Researcher: The target is the eukaryotic G10 protein: MPKIRTTRTKKPPEGFEDIEGILDDYAKKMRDAENESHEGKRKTESLWPIMRISHTRSRYIYELYYKREAISRELYDWLLKEGYADANLIAKWKKPGYEKLCCLRCIQTRDMNYQGSTCICRVPKAQIRPGTVVECVHCGCRGCSSDS

The starting design is a 69-residue minibinder: GEFEEVRRELRERAGNRDSLSRRFARRQFIRLLRLHRRARRRGDEEMIRRIKAMFELVDELFDYIAENR

A model of the two together, with the target as the first chain:
Amino acid sequence: MPKIRTTRTKKPPEGFEDIEGILDDYAKKMRDAENESHEGKRKTESLWPIMRISHTRSRYIYELYYKREAISRELYDWLLKEGYADANLIAKWKKPGYEKLCCLRCIQTRDMNYQGSTCICRVPKAQIRPGTVVECVHCGCRGCSSDS
Amino acid sequence: GEFEEVRRELRERAGNRDSLSRRFARRQFIRLLRLHRRARRRGDEEMIRRIKAMFELVDELFDYIAENR
């Protein structure tokens, strides 16, 4: 069957069809979050739902490949190339101590200065004084230290 | 059907962790992905909810395997 093809149109690798519906759900959640009213919200809070959905989608793909081994490397690489997941964030999740990192901005020393370098959401729970509010300014995370 | 077989097999392994393996968990996860795709295609929202509950169970099994290796 003849079809119009461009250099931008590529057939997804085998296996994409099994997860396509789930990825479409994330896209819908993203659109809904973008269209949601920001009335009564602080400027920084208006982005938190979008950041969390993006984080969750990246985590889903990371775990499909590394935890569950349910997709091929070809499909995994293709998903990263097409922008379904944040490759830089995933690279951090593979490093000890960063397995649950909420976003890359939380480890930028110049931008976050809590006890010498990091966002408060990175501080292990045992080191946080009782009653301290833990909340990432970038995504609303309540704590993403790997606790050991 | 196939969903009921996957559900039964997962529940048996959750109760008898000595026979649990990564290969088994991966196989059940892939079966659930394909069941989910089919349920979505036919608009079966109840089956979709049931399948999602089984995904949660499989993830618990993967977590258990990782903690006990």

Where do they meet?

Modeller: At a mostly helical site spanning target residues E17 to D25 and Y60 to A70. The binder lays helix 2 across it, with support from helix 3. All structures and binding effects here are computed, not measured.

Researcher: With the starting design as the reference, what does R37L in helix 2 do?

Modeller: It is predicted to impair binding severely. Binder R37 rests against target E17 and forms a salt bridge with target D18. Leucine offers these acids no positive charge, which may be why no reliable bound arrangement emerges.

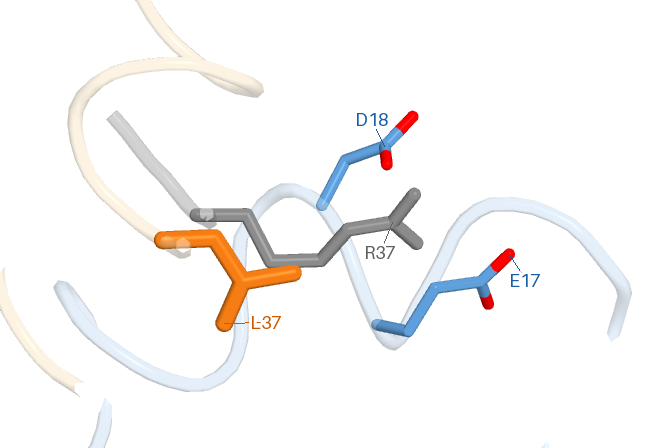
R37L beside target E17 and D18, with the old side chain gray, the new one orange and target residues blue. Here and below, any dashes link polar atoms that lie close in one sampled model; only those that persist from model to model count as bonds in the text.

Researcher: And L33I+R37N, both in helix 2?

Modeller: Predicted affinity falls sharply, and the binder's placement becomes uncertain. Isoleucine branches nearer the backbone and could spoil the fit of L33 against target I19, while asparagine cannot keep the salt bridge to target D18. Either could be responsible.

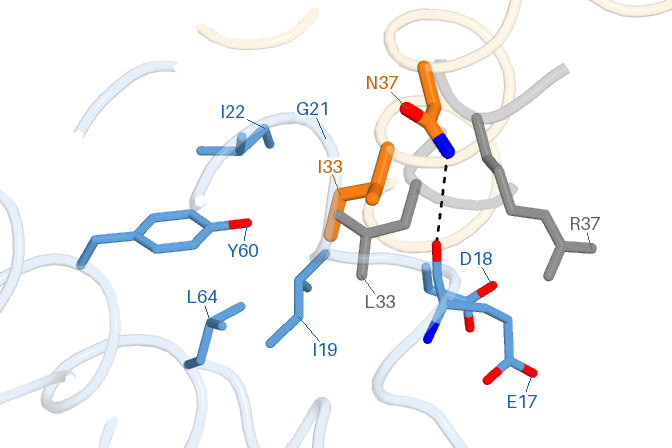
L33I+R37N with nearby target residues, including E17, D18 and I19.

Researcher: What about R26N+R40Q, along the same helix?

Modeller: The pair is predicted to be very damaging. In the reference, R26 pairs with target E69, while R40 pairs with target D25 and hydrogen-bonds to the backbone of target G21. Shorter, neutral amides would forfeit both salt bridges, though the new contacts cannot be trusted.

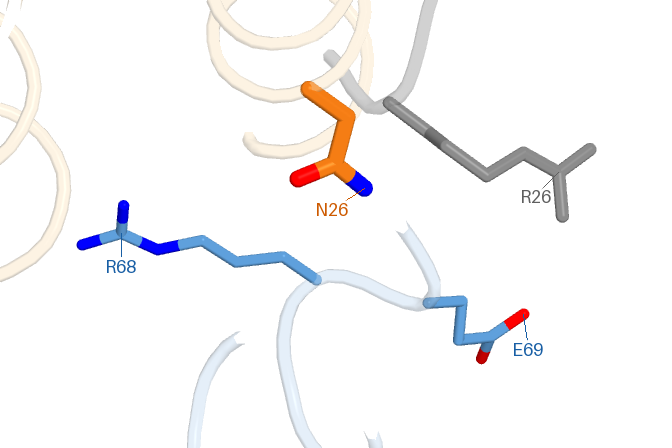
R26N beside target R68 and E69.

Researcher: How does H36I+F62W fare?

Modeller: Predicted affinity drops steeply. H36 in helix 2 lies against target I22, and F62 in helix 3 against target K67 and R68. Branched isoleucine or bulky tryptophan may fit poorly, but there is no dependable complex to inspect.

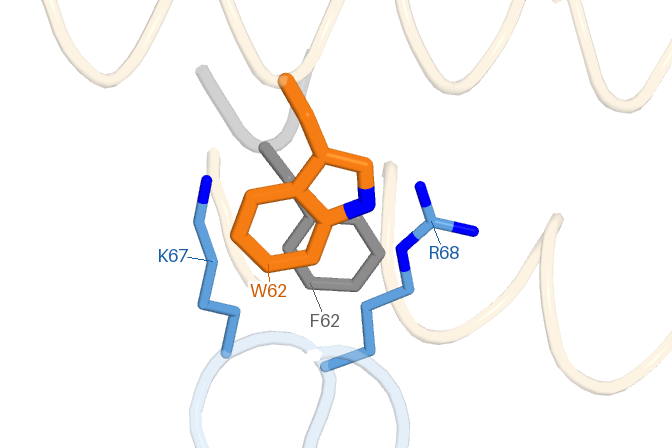
F62W beside target K67 and R68.

Researcher: What happens with the loop mutation N16D?

Modeller: It is predicted to be tolerated, without a gain, so the reference stays. Neither residue keeps contact with the target, which probably leaves the added charge little to act on.

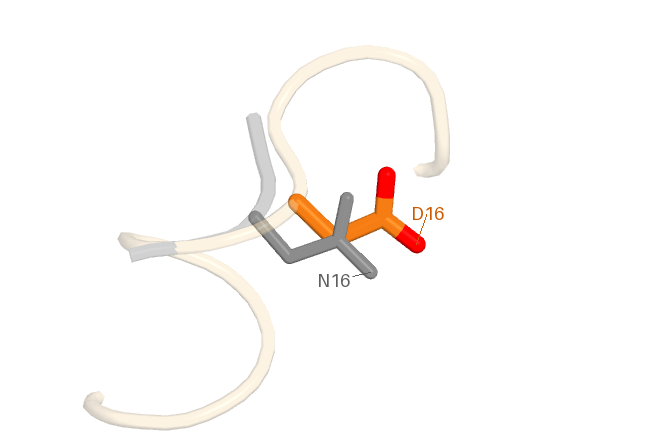
N16D, with no target residue near enough to draw.

Researcher: And H36N+E67R, in helices 2 and 3?

Modeller: This candidate is predicted to improve binding and becomes the reference. N36 only grazes target I22, and binder position 67 has no lasting contact before or after. R37 gains packing against target D18, but R34 loses its salt bridge there, and F62 and D63 lose their contacts with target K67. These changes do not readily explain the gain, and neither mutation can take sole credit.

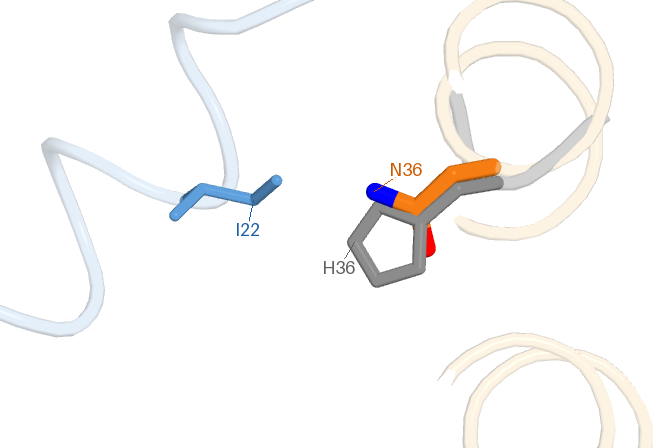
H36N beside target I22.

Researcher: With those carried forward, what does R40W do?

Modeller: It is predicted to impair binding greatly. Tryptophan still lies against target G21 and D25, but gives up the hydrogen bond to G21, the salt bridge to D25 and the packing with I22. This part of the target seems to need arginine's charged, hydrogen-bonding tip more than bulk.

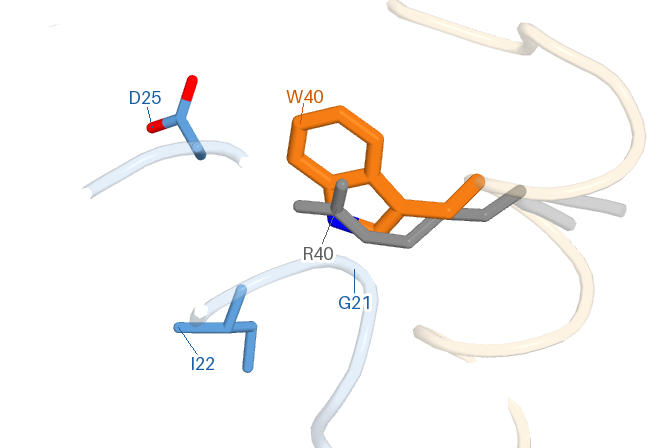
R40W beside target G21, I22 and D25.

Researcher: What about I51T in helix 3?

Modeller: Predicted affinity rises, making this the new reference. Neither side chain holds on to the target, but neighbouring binder K52 gains a salt bridge with target D25. R34 also recovers its bridge to target D18, and F62 its packing on target K67. The smaller, more polar threonine may act indirectly, by letting the helices settle differently.

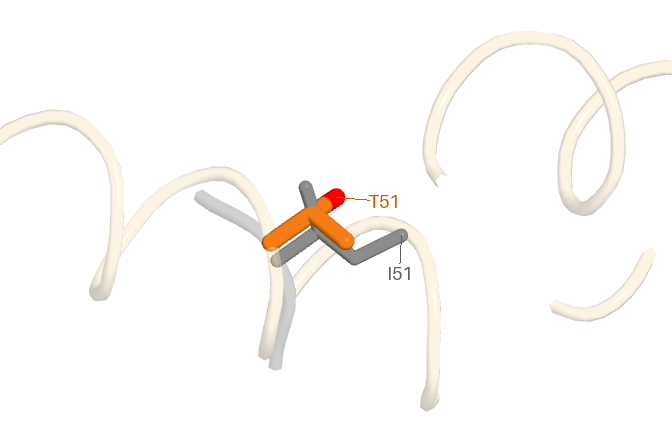
I51T, with no target residue close enough to show.

Researcher: Keeping T51, how does S19G+R23E compare?

Modeller: Predicted affinity is about level, and the pair is not kept. Loop position 19 and helix 2 position 23 have no persistent target contacts in either form, which may leave room for added flexibility and a reversed charge.

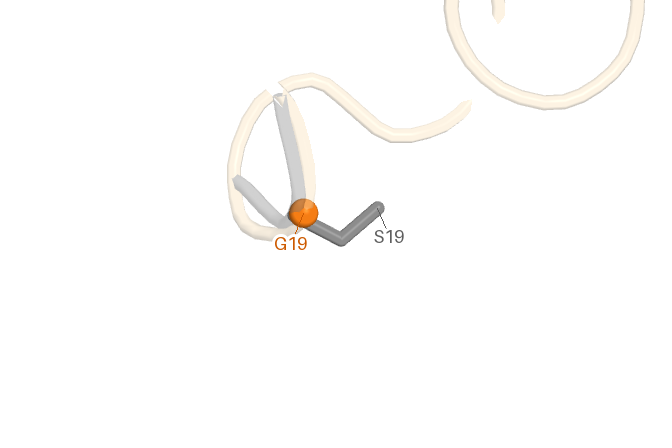
S19G, with no target residue within drawing range.

Researcher: And E12A+I65L, in helices 1 and 3?

Modeller: Together they are predicted to be highly damaging. Neither position engages the target before or after, although R37 loses its packing against target D18. That alone hardly explains so large an effect.

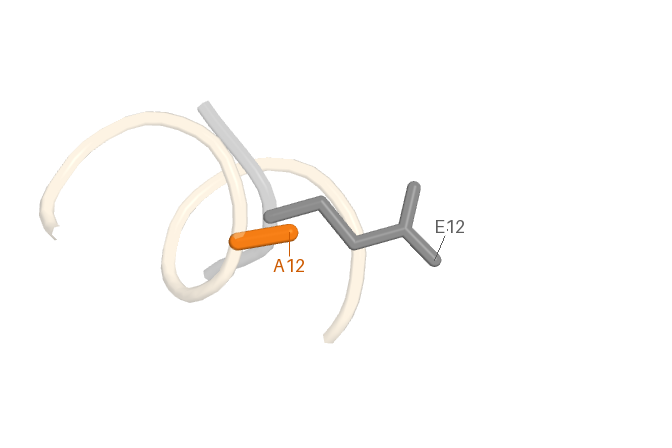
E12A, with no target residue near enough to appear.

Researcher: What does Y64W do in helix 3?

Modeller: It is predicted to be tolerated, leaving the reference unchanged. Neither ring settles against the target, so the larger one apparently adds nothing to the interface.

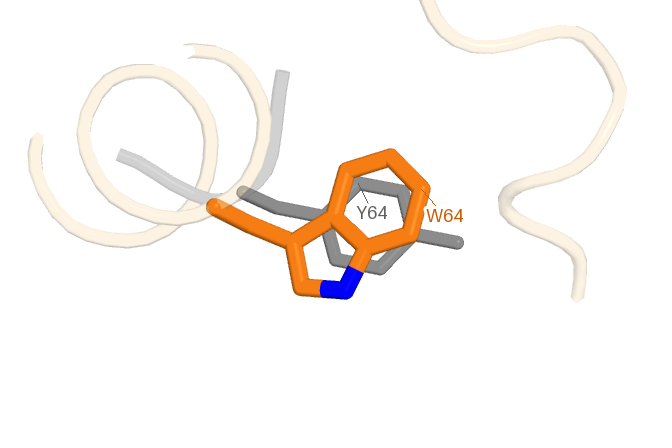
Y64W, with no target residue close enough to draw.

Researcher: How about N16D+E46R?

Modeller: Predicted affinity falls a long way. The contacts offer no explanation, since neither position has a steady one before or after. N16D alone is neutral in the starting design, which casts suspicion on E46R in helix 3, but the background differs and the combination could matter.

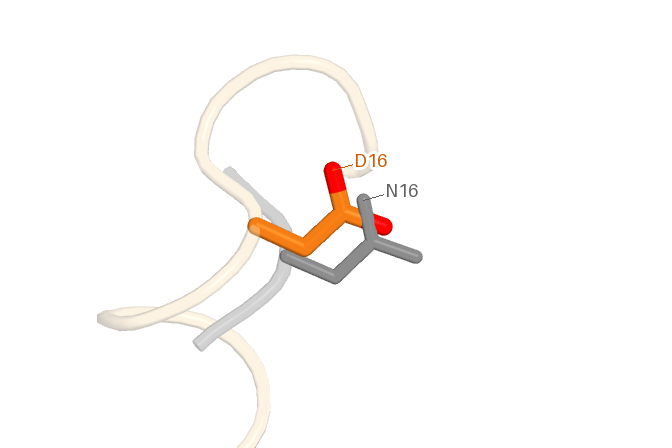
N16D, with no target residue in drawing range.

Researcher: And two tyrosines, L33Y+F55Y?

Modeller: They are predicted to impair binding severely. In the reference, L33 sits against target I19, and F55 in helix 3 brushes target I22. Extra bulk and hydroxyl groups may suit these hydrophobic partners poorly, but the candidate cannot be placed with confidence.

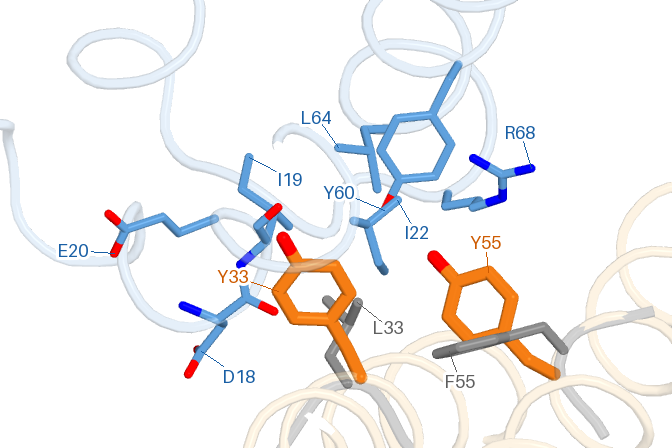
L33Y+F55Y laid onto the reference pose, near target residues including I19, I22, Y60 and L64.

Researcher: What does L33R do on its own?

Modeller: It is predicted to be very damaging, with no convincing complex. A long, charged side chain replaces the leucine that meets target I19. With the isoleucine and tyrosine candidates, this suggests that both leucine's shape and its nonpolar character matter, though only here is the position isolated.

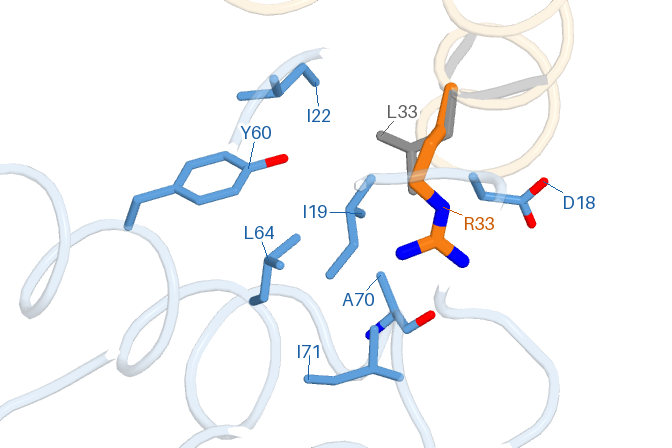
L33R laid onto the reference pose, near target residues including I19, Y60, L64 and A70.

Researcher: What about N36L+R40L?

Modeller: Predicted affinity plunges, and the binding arrangement is unresolved. N36 has only a glancing contact with target I22, whereas leucine at 40 cannot reproduce arginine's polar bonds to target G21 and D25. That loss would fit the glutamine and tryptophan candidates too, although N36L may contribute.

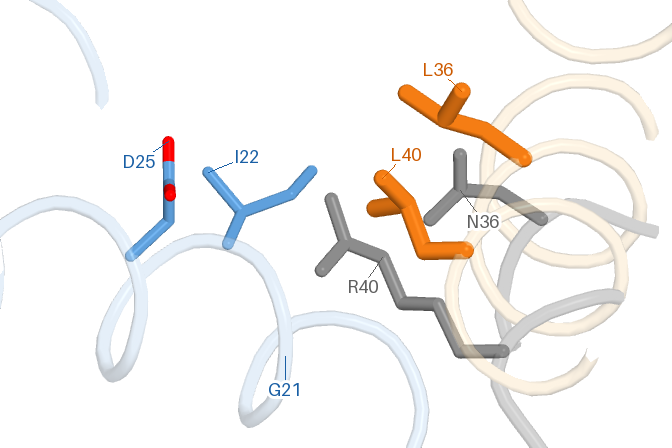
N36L+R40L beside target G21, I22 and D25.

Researcher: And E9R in helix 1?

Modeller: It is predicted to impair binding, though less drastically. Position 9 has no stable target contact with either charge, yet R40 loses its packing on target I22, and F62 and D63 let go of target K67. The effect appears indirect, by a route that is unclear.

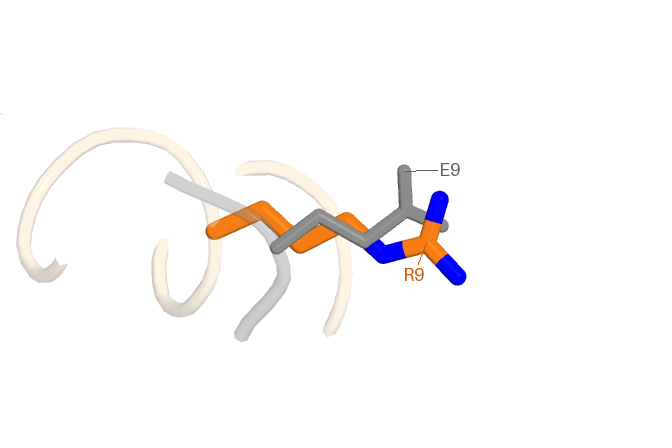
E9R, with no target residue near enough to show.

Researcher: How does D59S in helix 3 fare?

Modeller: Predicted affinity falls sharply. D59 forms a salt bridge with target R68, which the short, neutral serine scarcely reaches. The binder shifts, R40 slips off target I22, and F62 and D63 lose target K67. That charge pair probably helps position the whole interface.

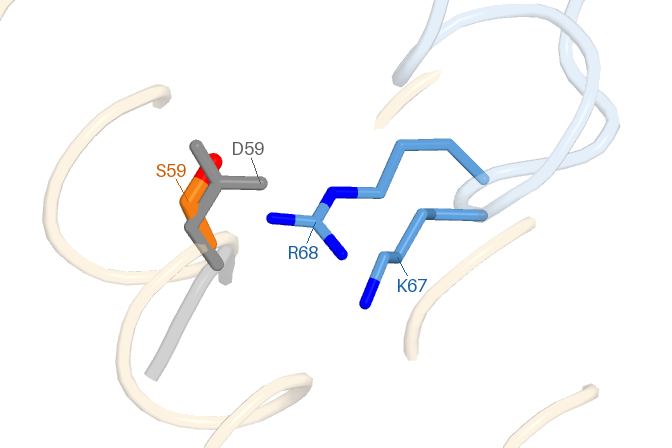
D59S beside target K67 and R68.

Researcher: And I65L+R69Q, near the binder's C-terminus?

Modeller: The pair is predicted to be tolerated but is not adopted. Neither position makes sustained contact with the target in either form. I65L is therefore not always harmful, which points to E12A, or the pairing, as the problem in E12A+I65L.

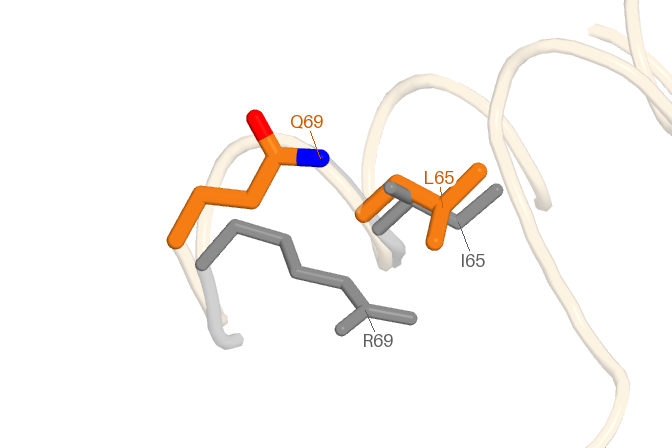
I65L+R69Q, with no target residue close enough to appear.

Researcher: Which design comes out best overall?

Modeller: The one carrying H36N+I51T+E67R, which has a confidently modelled interface and is predicted to bind better than the start: GEFEEVRRELRERAGNRDSLSRRFARRQFIRLLRLNRRARRRGDEEMIRRTKAMFELVDELFDYIARNR

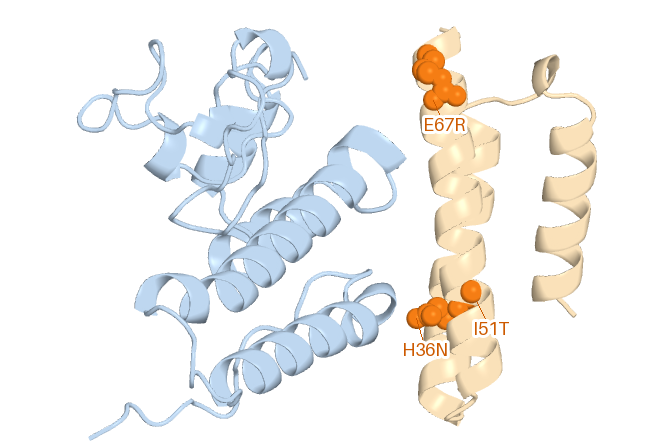
The final complex, with the target pale blue, the binder pale orange and the side chains of H36N+I51T+E67R as orange spheres.

Researcher: So what does this target want from a binder?

Modeller: The predictions favor a hydrophobic centre surrounded by complementary charges. In the centre, binder L33 meets target I19, F29 meets target L64, R68 and A70, and I30 meets target A70. Leucine is preferred at 33, while the case for F29 and I30 rests on contacts alone.

The target's acids call for long, positive side chains: binder R34 and R37 for D18, R37 also for E17, and R40 and K52 for D25. Binder R22 and R26 engage target E69 and the nearby backbone. The target's basic R68 and K67 call for acids, binder D59 and D63 respectively, with F62 lying against both.

The predictions argue against removing the charge at binder positions 37, 40 or 59, or adding one at 33. They also favor care outside the interface, where a mutation can help, as I51T does, or harm, as E9R does, without any steady target contact of its own.